A pocket lined with aromatic and aliphatic side chains poses a chemical problem: a binder must cover the greasy surface while finding hydrogen-bond partners for the polar groups it buries. Here the pocket belongs to a Penicillium peptidylprolyl isomerase, and the binder is a nanobody. All structures and binding effects below come from computation, not measurement.

Target: MGVERKIITRGNGSDSPAAGDKVSIHYTGWLYDAKKSNKGFQGKQFDSSRSPGRGALNVQIGVGQVIKGWDEGVMQMTLGEKSTLTISPDYGYGDKAAGKIPAGSTLIFEVELLKINNKSA

Starting nanobody: QVQLVESGGGLAKPGGSLRLSCVATGTIFSIDAMGWYRQAPGKDRELVAEITSDGSTNYADSVKGRFTISRDDAKNAVYLQMSDLKSEDTAVYYCNIKAWKFAGIRGPRESYWGQGTRVTVSS

Predicted starting complex, target first:
Amino acid sequence: MGVERKIITRGNGSDSPAAGDKVSIHYTGWLYDAKKSNKGFQGKQFDSSRSPGRGALNVQIGVGQVIKGWDEGVMQMTLGEKSTLTISPDYGYGDKAAGKIPAGSTLIFEVELLKINNKSA
Amino acid sequence: QVQLVESGGGLAKPGGSLRLSCVATGTIFSIDAMGWYRQAPGKDRELVAEITSDGSTNYADSVKGRFTISRDDAKNAVYLQMSDLKSEDTAVYYCNIKAWKFAGIRGPRESYWGQGTRVTVSS
């Protein structure tokens, strides 16, 4: 229910985004697959900002420009942190399909917080 | 980078047919809307037809019953079958998509445009 955050790499412990801040992140997203417990439940990958020809995503956090699981989950991270966010459908895309994401999907994102406004990790 | 590659324009006689094709290339998370706009000399660019990911279509009144839009999400392609062409259909036709380049975005879609393909309908 909602968003669950599990830290992979700690950030600086002091700088977290506030609502309205501009953040830069890298992410990879997978569909949740209960049969993949040995791989952190990572099923089929649907997107990554790290793919060739792409770059970090720049967005304003905490203002509804992104799915709710990111708004809440990323604001809990500190600069430089890499974390897994497990996001229930109501905090993701709900009952609507999006790209390769079926309706009603639970999502797993690995997210790295690279910048908050002008401050870089 | 996202690029739109258009094909299928050219010269047609009144009453004839043409099929426009547009393929989006590059990494795109989700294409919501695909469509065609046109601009005749001295006129503003106008919507011709648009198809959203749920299959809903929107046509300009001037082309209803003569033009059919379709999409192939496996190829990231949109097509415009133009039948019963008229001289007033003469224009440059532009492919447009409205899409999210990255997952996680809920904000406004981004528009991407092709360079245009000319359609000329003349006797």

Numbering is sequential along each chain, with no antibody scheme. The nanobody's CDR3 loop reaches into the pocket, with CDR1 alongside. Every swap is in the nanobody, and each variant is compared with the parent sequence, the best design up to that point.

## Variant 1: S30Y/G104P

Q: CDR1's Ser30 hydrogen-bonds to the backbone of target Gly99, and CDR3's Gly104 uses its backbone to bond with target Ile67 and Tyr93. What happens with tyrosine and proline?

A: The variant ranks about the same, so the parent stays. Tyr30 rests against target Gly99. Pro104 keeps the Ile67 bond and meets target Tyr27, Leu57, Val66 and Trp70, while binder Ala103 trades its hold on Tyr27 for a bond to Tyr93. Gains and losses may cancel.

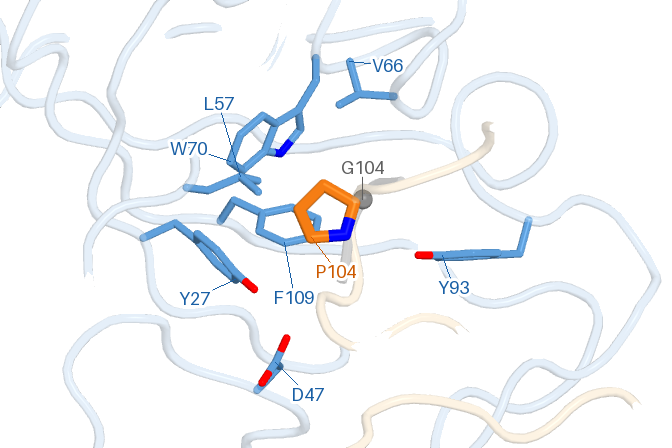
G104P near target Tyr27, Val66 and Trp70, with the old side chain gray, the new one orange and target residues blue. Each close-up shows one of several predicted models, with close polar atoms joined by dashes; the text follows the consensus of the predictions, so the two can differ.

## Variant 2: S30R/K101N/I105N/R106E

Q: Ser30 bonds to target Gly99. In CDR3, Lys101 bonds through its backbone to target Arg54, Ile105 touches target Leu57, and Arg106 pairs backbones with target Gln65 while covering Val66 and Ile67. How do these polar replacements fare?

A: Predicted affinity is far lower, and no reliable pose emerges. Losing a hydrophobic contact at 105 or reversing the charge at 106 could contribute.

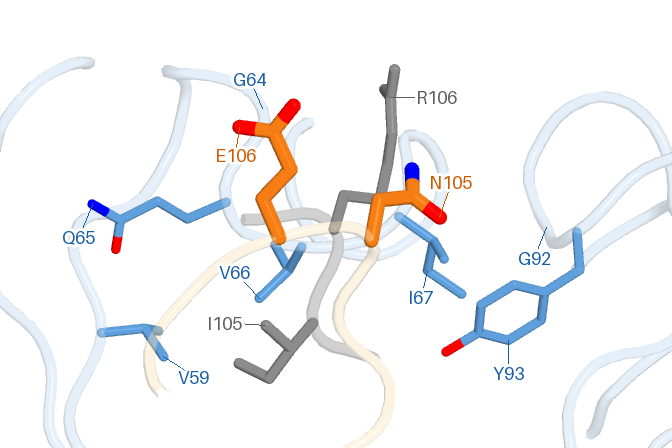
R106E and I105N beside target Gln65, Val66 and Ile67.

## Variant 3: F29N/I105G

Q: CDR1's Phe29 lies against target Phe46, Asp47, Tyr93, Ala98 and Ile101, and Ile105 against target Leu57. What do asparagine and glycine do?

A: This variant is predicted to bind much worse, with its placement uncertain. Removing two hydrophobic side chains together probably leaves too little surface buried.

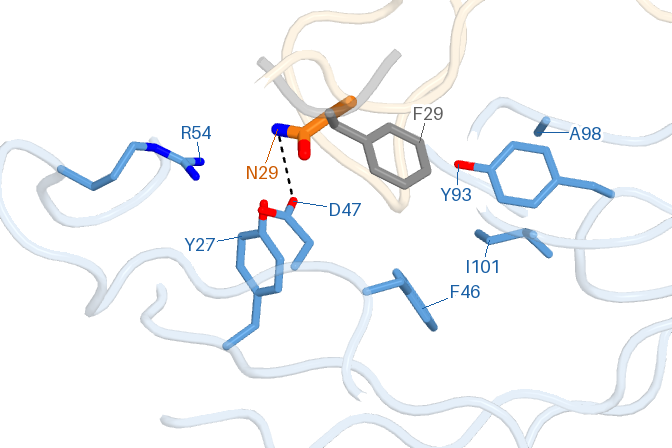
F29N among target Phe46, Asp47, Tyr93 and Ile101.

## Variant 4: S30R/K101G/F102Y/G104M

Q: Ser30, Lys101 and Gly104 supply hydrogen bonds, and CDR3's Phe102 contacts target Tyr27, Arg54 and Leu57. What follows when all four change?

A: It ranks worse and cannot be placed with confidence. Methionine may crowd the pocket at 104, though the swaps cannot be separated.

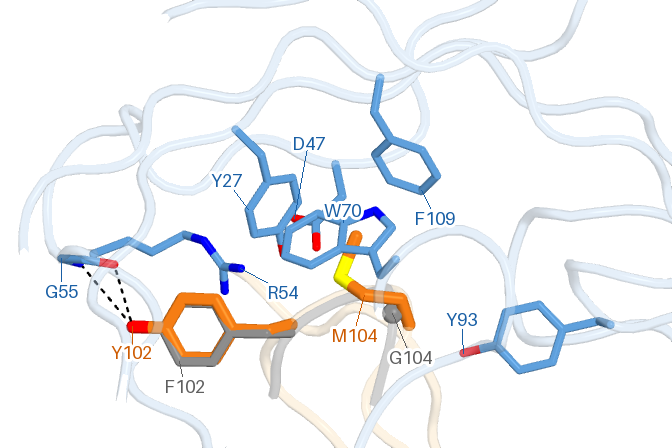
G104M and F102Y near target Tyr27, Arg54 and Trp70.

## Variant 5: N58F/A99V/F102N/R106K

Q: Asn58 in CDR2 and Ala99 in CDR3 make no lasting contact. Phe102 leans on target Tyr27, Arg54 and Leu57, and Arg106 runs along target Gln65 to Ile67. What is the combined effect?

A: Predicted affinity is higher, and this becomes the parent sequence. Asn102 hydrogen-bonds to target Tyr27 and still touches Leu57, while binder Ala103 shifts its packing from Tyr27 to target Phe109. Lys106 keeps arginine's contacts, and binder Phe58 and Val99 stay off the interface. An amide satisfying the tyrosine hydroxyl is a plausible, unisolated cause.

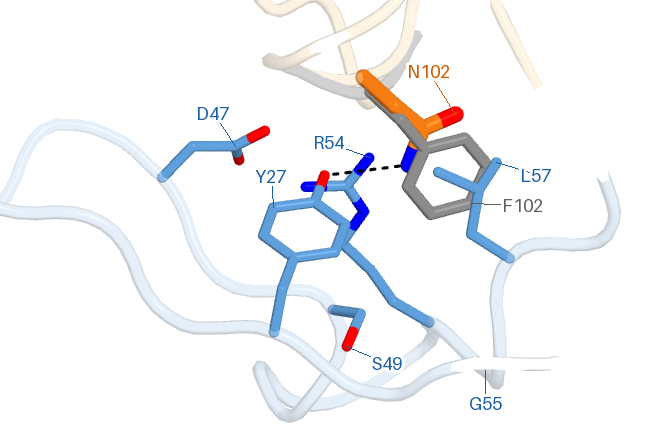
F102N beside target Tyr27, Arg54 and Leu57.

## Variant 6: F29H/K101F/G104A/I105W

Q: Phe29 covers target Asp47, Tyr93, Ala98 and Ile101, Lys101 and Gly104 make backbone bonds, and Ile105 meets target Leu57. How do three aromatic replacements and an alanine compare?

A: They rank far worse, without a dependable pose. Tryptophan may be too bulky at 105, or histidine too polar at 29.

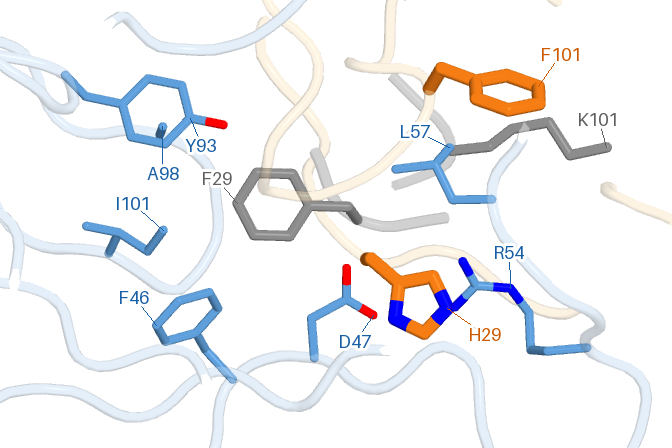
F29H and K101F near target Phe46, Asp47 and Arg54.

## Variant 7: T27Q/A103Y/I105N/K106Q

Q: CDR1's Thr27 touches target Arg54. Ala103 bonds through its backbone to target Tyr27 and Asp47 and nestles against Phe46 and Phe109. Ile105 contacts target Leu57, and Lys106 follows target Gln65 to Ile67. What comes of replacing them?

A: The variant is predicted to bind far worse, and its position is unresolved. A tyrosine ring probably cannot fit where alanine's methyl sits, and Asn105 again gives up a hydrophobic side chain.

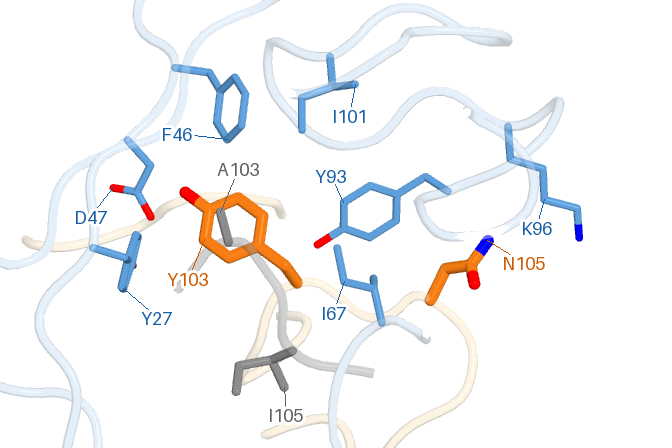
A103Y and I105N, laid onto the earlier design's pose, near target Tyr27, Phe46 and Asp47.

## Variant 8: F29L/S30G/K101G/I105F

Q: Phe29 and Ser30 hold the target's loop from Ala98 to Ile101, Lys101 bonds to target Arg54, and Ile105 touches target Leu57. What if three shrink and one grows?

A: Predicted affinity is lower. Leu29 reaches only target Phe46 and Asp47, Gly30 merely grazes target Gly99, and Gly101 keeps the Arg54 bond. Phe105 spreads across target Leu57, Val59, Gln65 and Val66 and bonds to Tyr93, while binder Trp100 gains contacts. These additions apparently fail to offset the costs, perhaps including floppier loops.

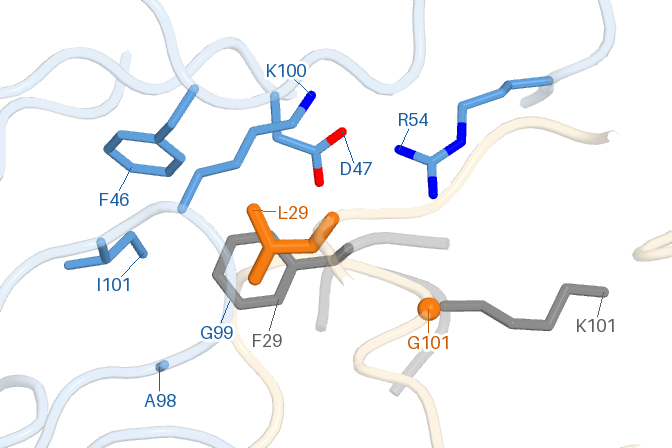
F29L and K101G near target Phe46, Asp47 and Arg54.

## Variant 9: F29M/A33T/G107E/S111D

Q: Phe29 contacts target Asp47, Tyr93, Ala98 and Ile101, whereas CDR1's Ala33 and CDR3's Gly107 and Ser111 have no steady partners. Where does this set land?

A: It ranks better, and all four swaps carry forward. None of the new residues holds a steady contact. Binder Trp100 gains a hydrogen bond to target Asp47, and Ile105 a backbone bond to target Tyr93, but Thr27, Ser30 and Lys106 each lose a contact. The contacts do not clearly explain the gain.

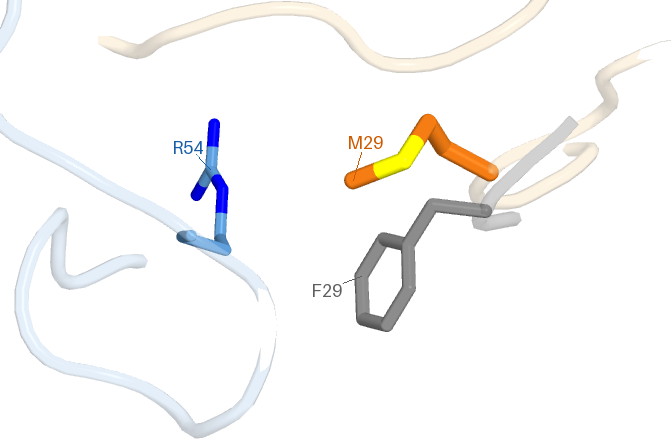
F29M with target Arg54, the old binder laid onto the new pose.

## Variant 10: N102D/A103G/G104I/R109P

Q: Asn102 bonds to target Tyr27, Ala103 and Gly104 bond within the pocket, and binder Arg109 touches target Gly99. What does rewriting this stretch of CDR3 do?

A: Predicted affinity is much lower, and no trustworthy pose remains. Burying a charge at 102, deleting the methyl at 103 and adding a branch at 104 could each disturb the fit.

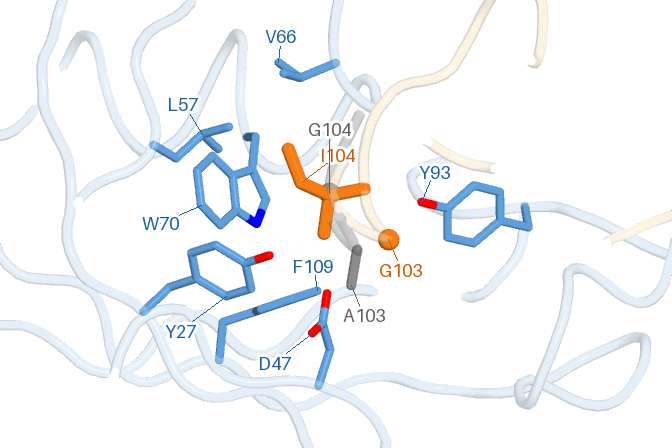
G104I and A103G among target Tyr27, Val66, Trp70 and Phe109.

## Variant 11: K101E

Q: Binder Lys101 bonds to target Arg54 through its backbone. Does reversing its charge matter?

A: This single swap is predicted to bind better and joins the parent sequence. Glu101 keeps the backbone bond. Binder Thr27 regains Arg54, and Met29 now touches target Asp47 and bonds to target Lys100, while binder Trp100 and Pro108 lose contacts. No salt bridge appears, so the benefit may be a longer-range easing of repulsion with Arg54.

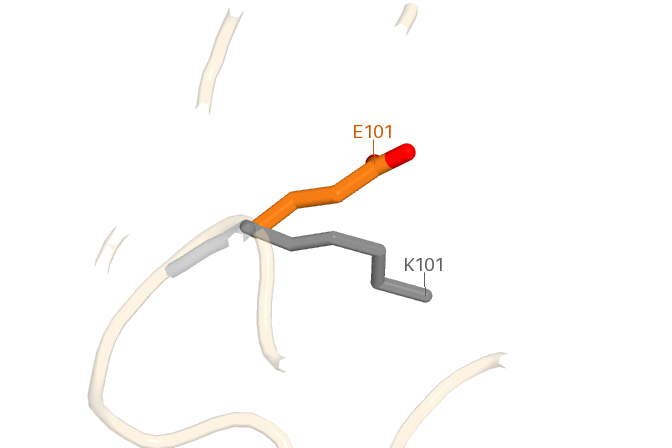
K101E, with no target residue close enough to be drawn.

## Variant 12: M29L/S30K/E101R/N102D

Q: Met29 and Ser30 both bond to target Lys100, Glu101 to target Arg54, and Asn102 to target Tyr27. How does a leucine with three charge changes fare?

A: It ranks far worse, with no settled pose. Arg101 restores positive charge near target Arg54, Lys30 may repel target Lys100, and Asp102 may again be costly to bury.

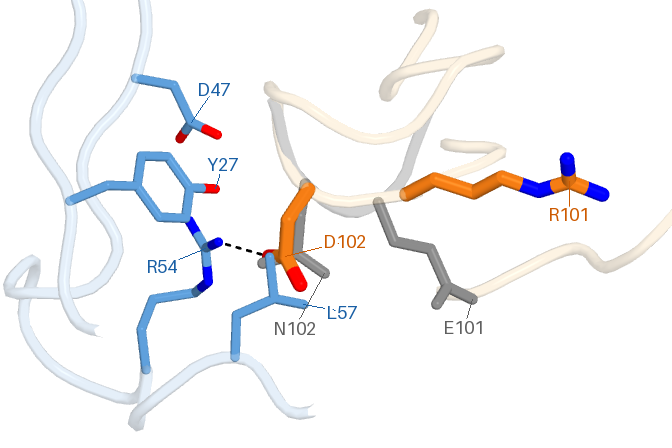
N102D and E101R near target Tyr27, Asp47 and Arg54.

## Variant 13: M29F/K98R

Q: Met29 rests on target Asp47, Lys100 and Ile101, while binder Lys98 in CDR3 has no steady contact. What do phenylalanine and arginine bring?

A: Predicted affinity is higher, making this the parent sequence. Phe29 keeps methionine's contacts and adds target Phe46, although binder Ala103 stops packing against target Tyr27. Arg98 stays off the interface. Aromatic packing may help, but Arg98 could act indirectly, and the opposite swap at 29 was also part of a gain.

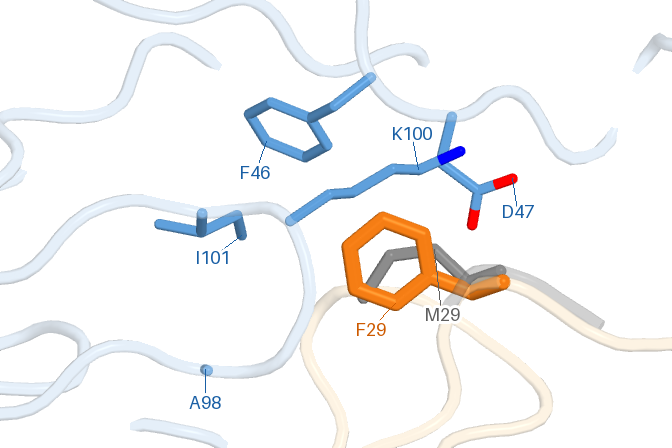
M29F beside target Phe46, Asp47, Lys100 and Ile101.

## Variant 14: F29Y/S30A/W100L/I105R

Q: Phe29 and Ser30 grip target Lys100 and nearby residues, Trp100 touches target Ala98, and Ile105 contacts target Leu57 and Tyr93. What happens on replacing all four?

A: The variant is predicted to bind much worse. Tyr29 bonds to the backbone of target Ala98 but leaves Lys100 and Ile101, and Ala30 and Leu100 hardly reach the target. Arg105 trades Leu57 for a bond to the backbone of target Asn58, and Ala103 loses its bond to target Tyr27. The new polar contacts seem poor compensation for what is lost.

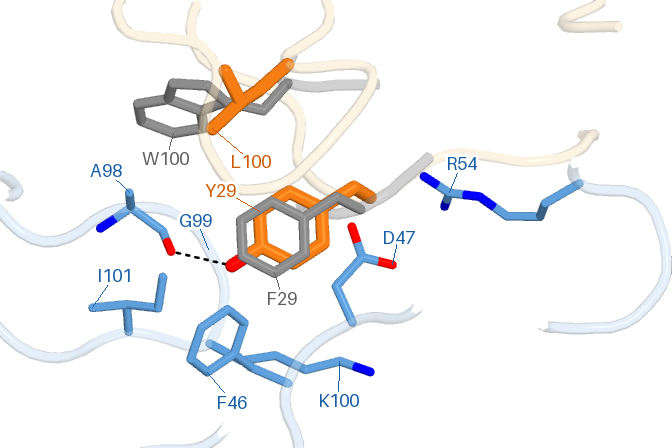
F29Y and W100L near target Phe46, Asp47, Ala98 and Gly99.

## Variant 15: N102F/K106R/R109S/D111S

Q: Asn102 bonds to target Tyr27, Lys106 contacts target Gln65 and Val66, and binder Arg109 and Asp111 have no steady partners. What do three reversions plus Ser109 yield?

A: They rank worse. Phe102 contacts target Leu57, Val59, Val66 and Trp70 but makes no bond to Tyr27, and Ala103 loses target Phe109. Arg106 adds bonds to target Gly64 and Val66 and a salt bridge to Asp71. The result fits a preference for asparagine at 102 without proving it.

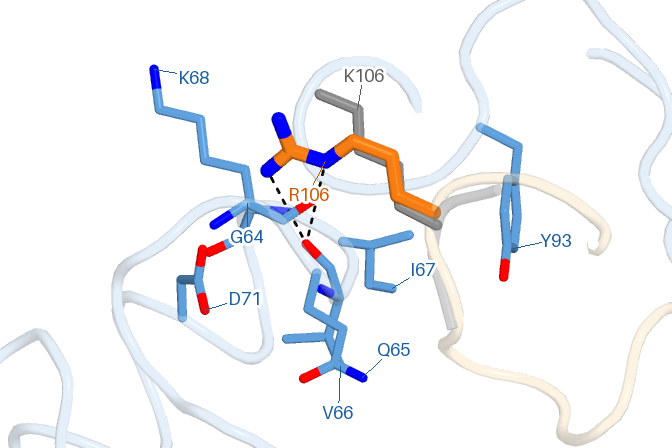
K106R beside target Gly64, Gln65, Val66 and Asp71.

## Variant 16: A103T/G104T

Q: The backbones of Ala103 and Gly104 bond to target Tyr27, Asp47, Ile67 and Tyr93. What is the effect of two threonines?

A: Predicted affinity is far lower, and the pose is uncertain. Branching beside the backbone probably crowds the pocket or distorts the turn that presents those bonds.

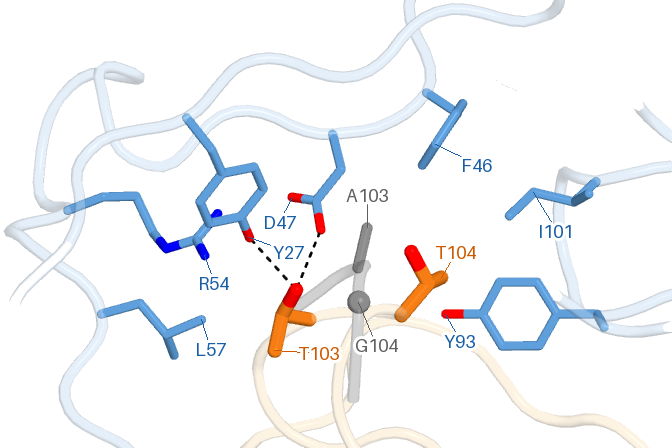
A103T and G104T near target Tyr27, Phe46, Asp47 and Tyr93.

## What the target wants

Variant 13 is the overall best, ranking far better than the start with a confidently predicted interface. It carries A33T/N58F/K98R/A99V/K101E/F102N/R106K/G107E/S111D.

Final nanobody: QVQLVESGGGLAKPGGSLRLSCVATGTIFSIDTMGWYRQAPGKDRELVAEITSDGSTFYADSVKGRFTISRDDAKNAVYLQMSDLKSEDTAVYYCNIRVWENAGIKEPREDYWGQGTRVTVSS

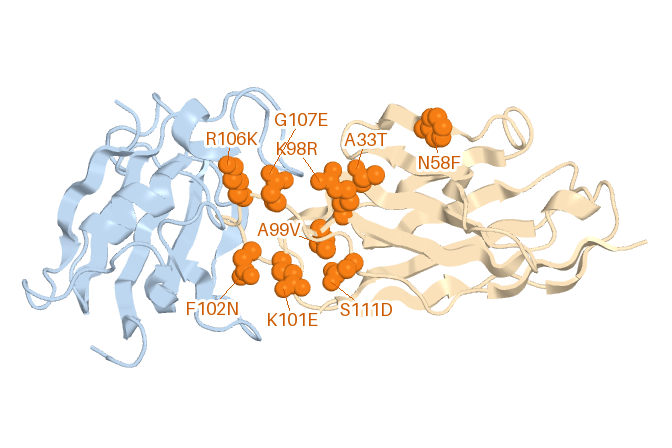
The final complex, target pale blue and binder pale orange, with side chains that differ from the start as orange spheres.

The predictions favor a compact CDR3 tip that bonds largely through its backbone. Binder position 103 suits alanine, tucked against target Phe46 and Phe109. Position 104 suits glycine, bonded to target Ile67 and Tyr93, with proline apparently tolerated. Beside them, the favored residues are a neutral amide at 102 for target Tyr27, isoleucine at 105 for target Leu57, and lysine at 106 along target Gln65 and Val66. Glutamate over lysine at 101, near target Arg54, is the only preference isolated by a single swap.

In CDR1, the predictions favor phenylalanine or methionine at 29, near target Asp47 and Ile101, and serine at 30 for the backbone of target Lys100. They disfavor branched or bulky side chains at 103 and 104, aspartate at 102, and polar residues at 29 or 105, although these warnings all come from combined swaps. Extra contacts alone, even a salt bridge, do not ensure higher predicted affinity.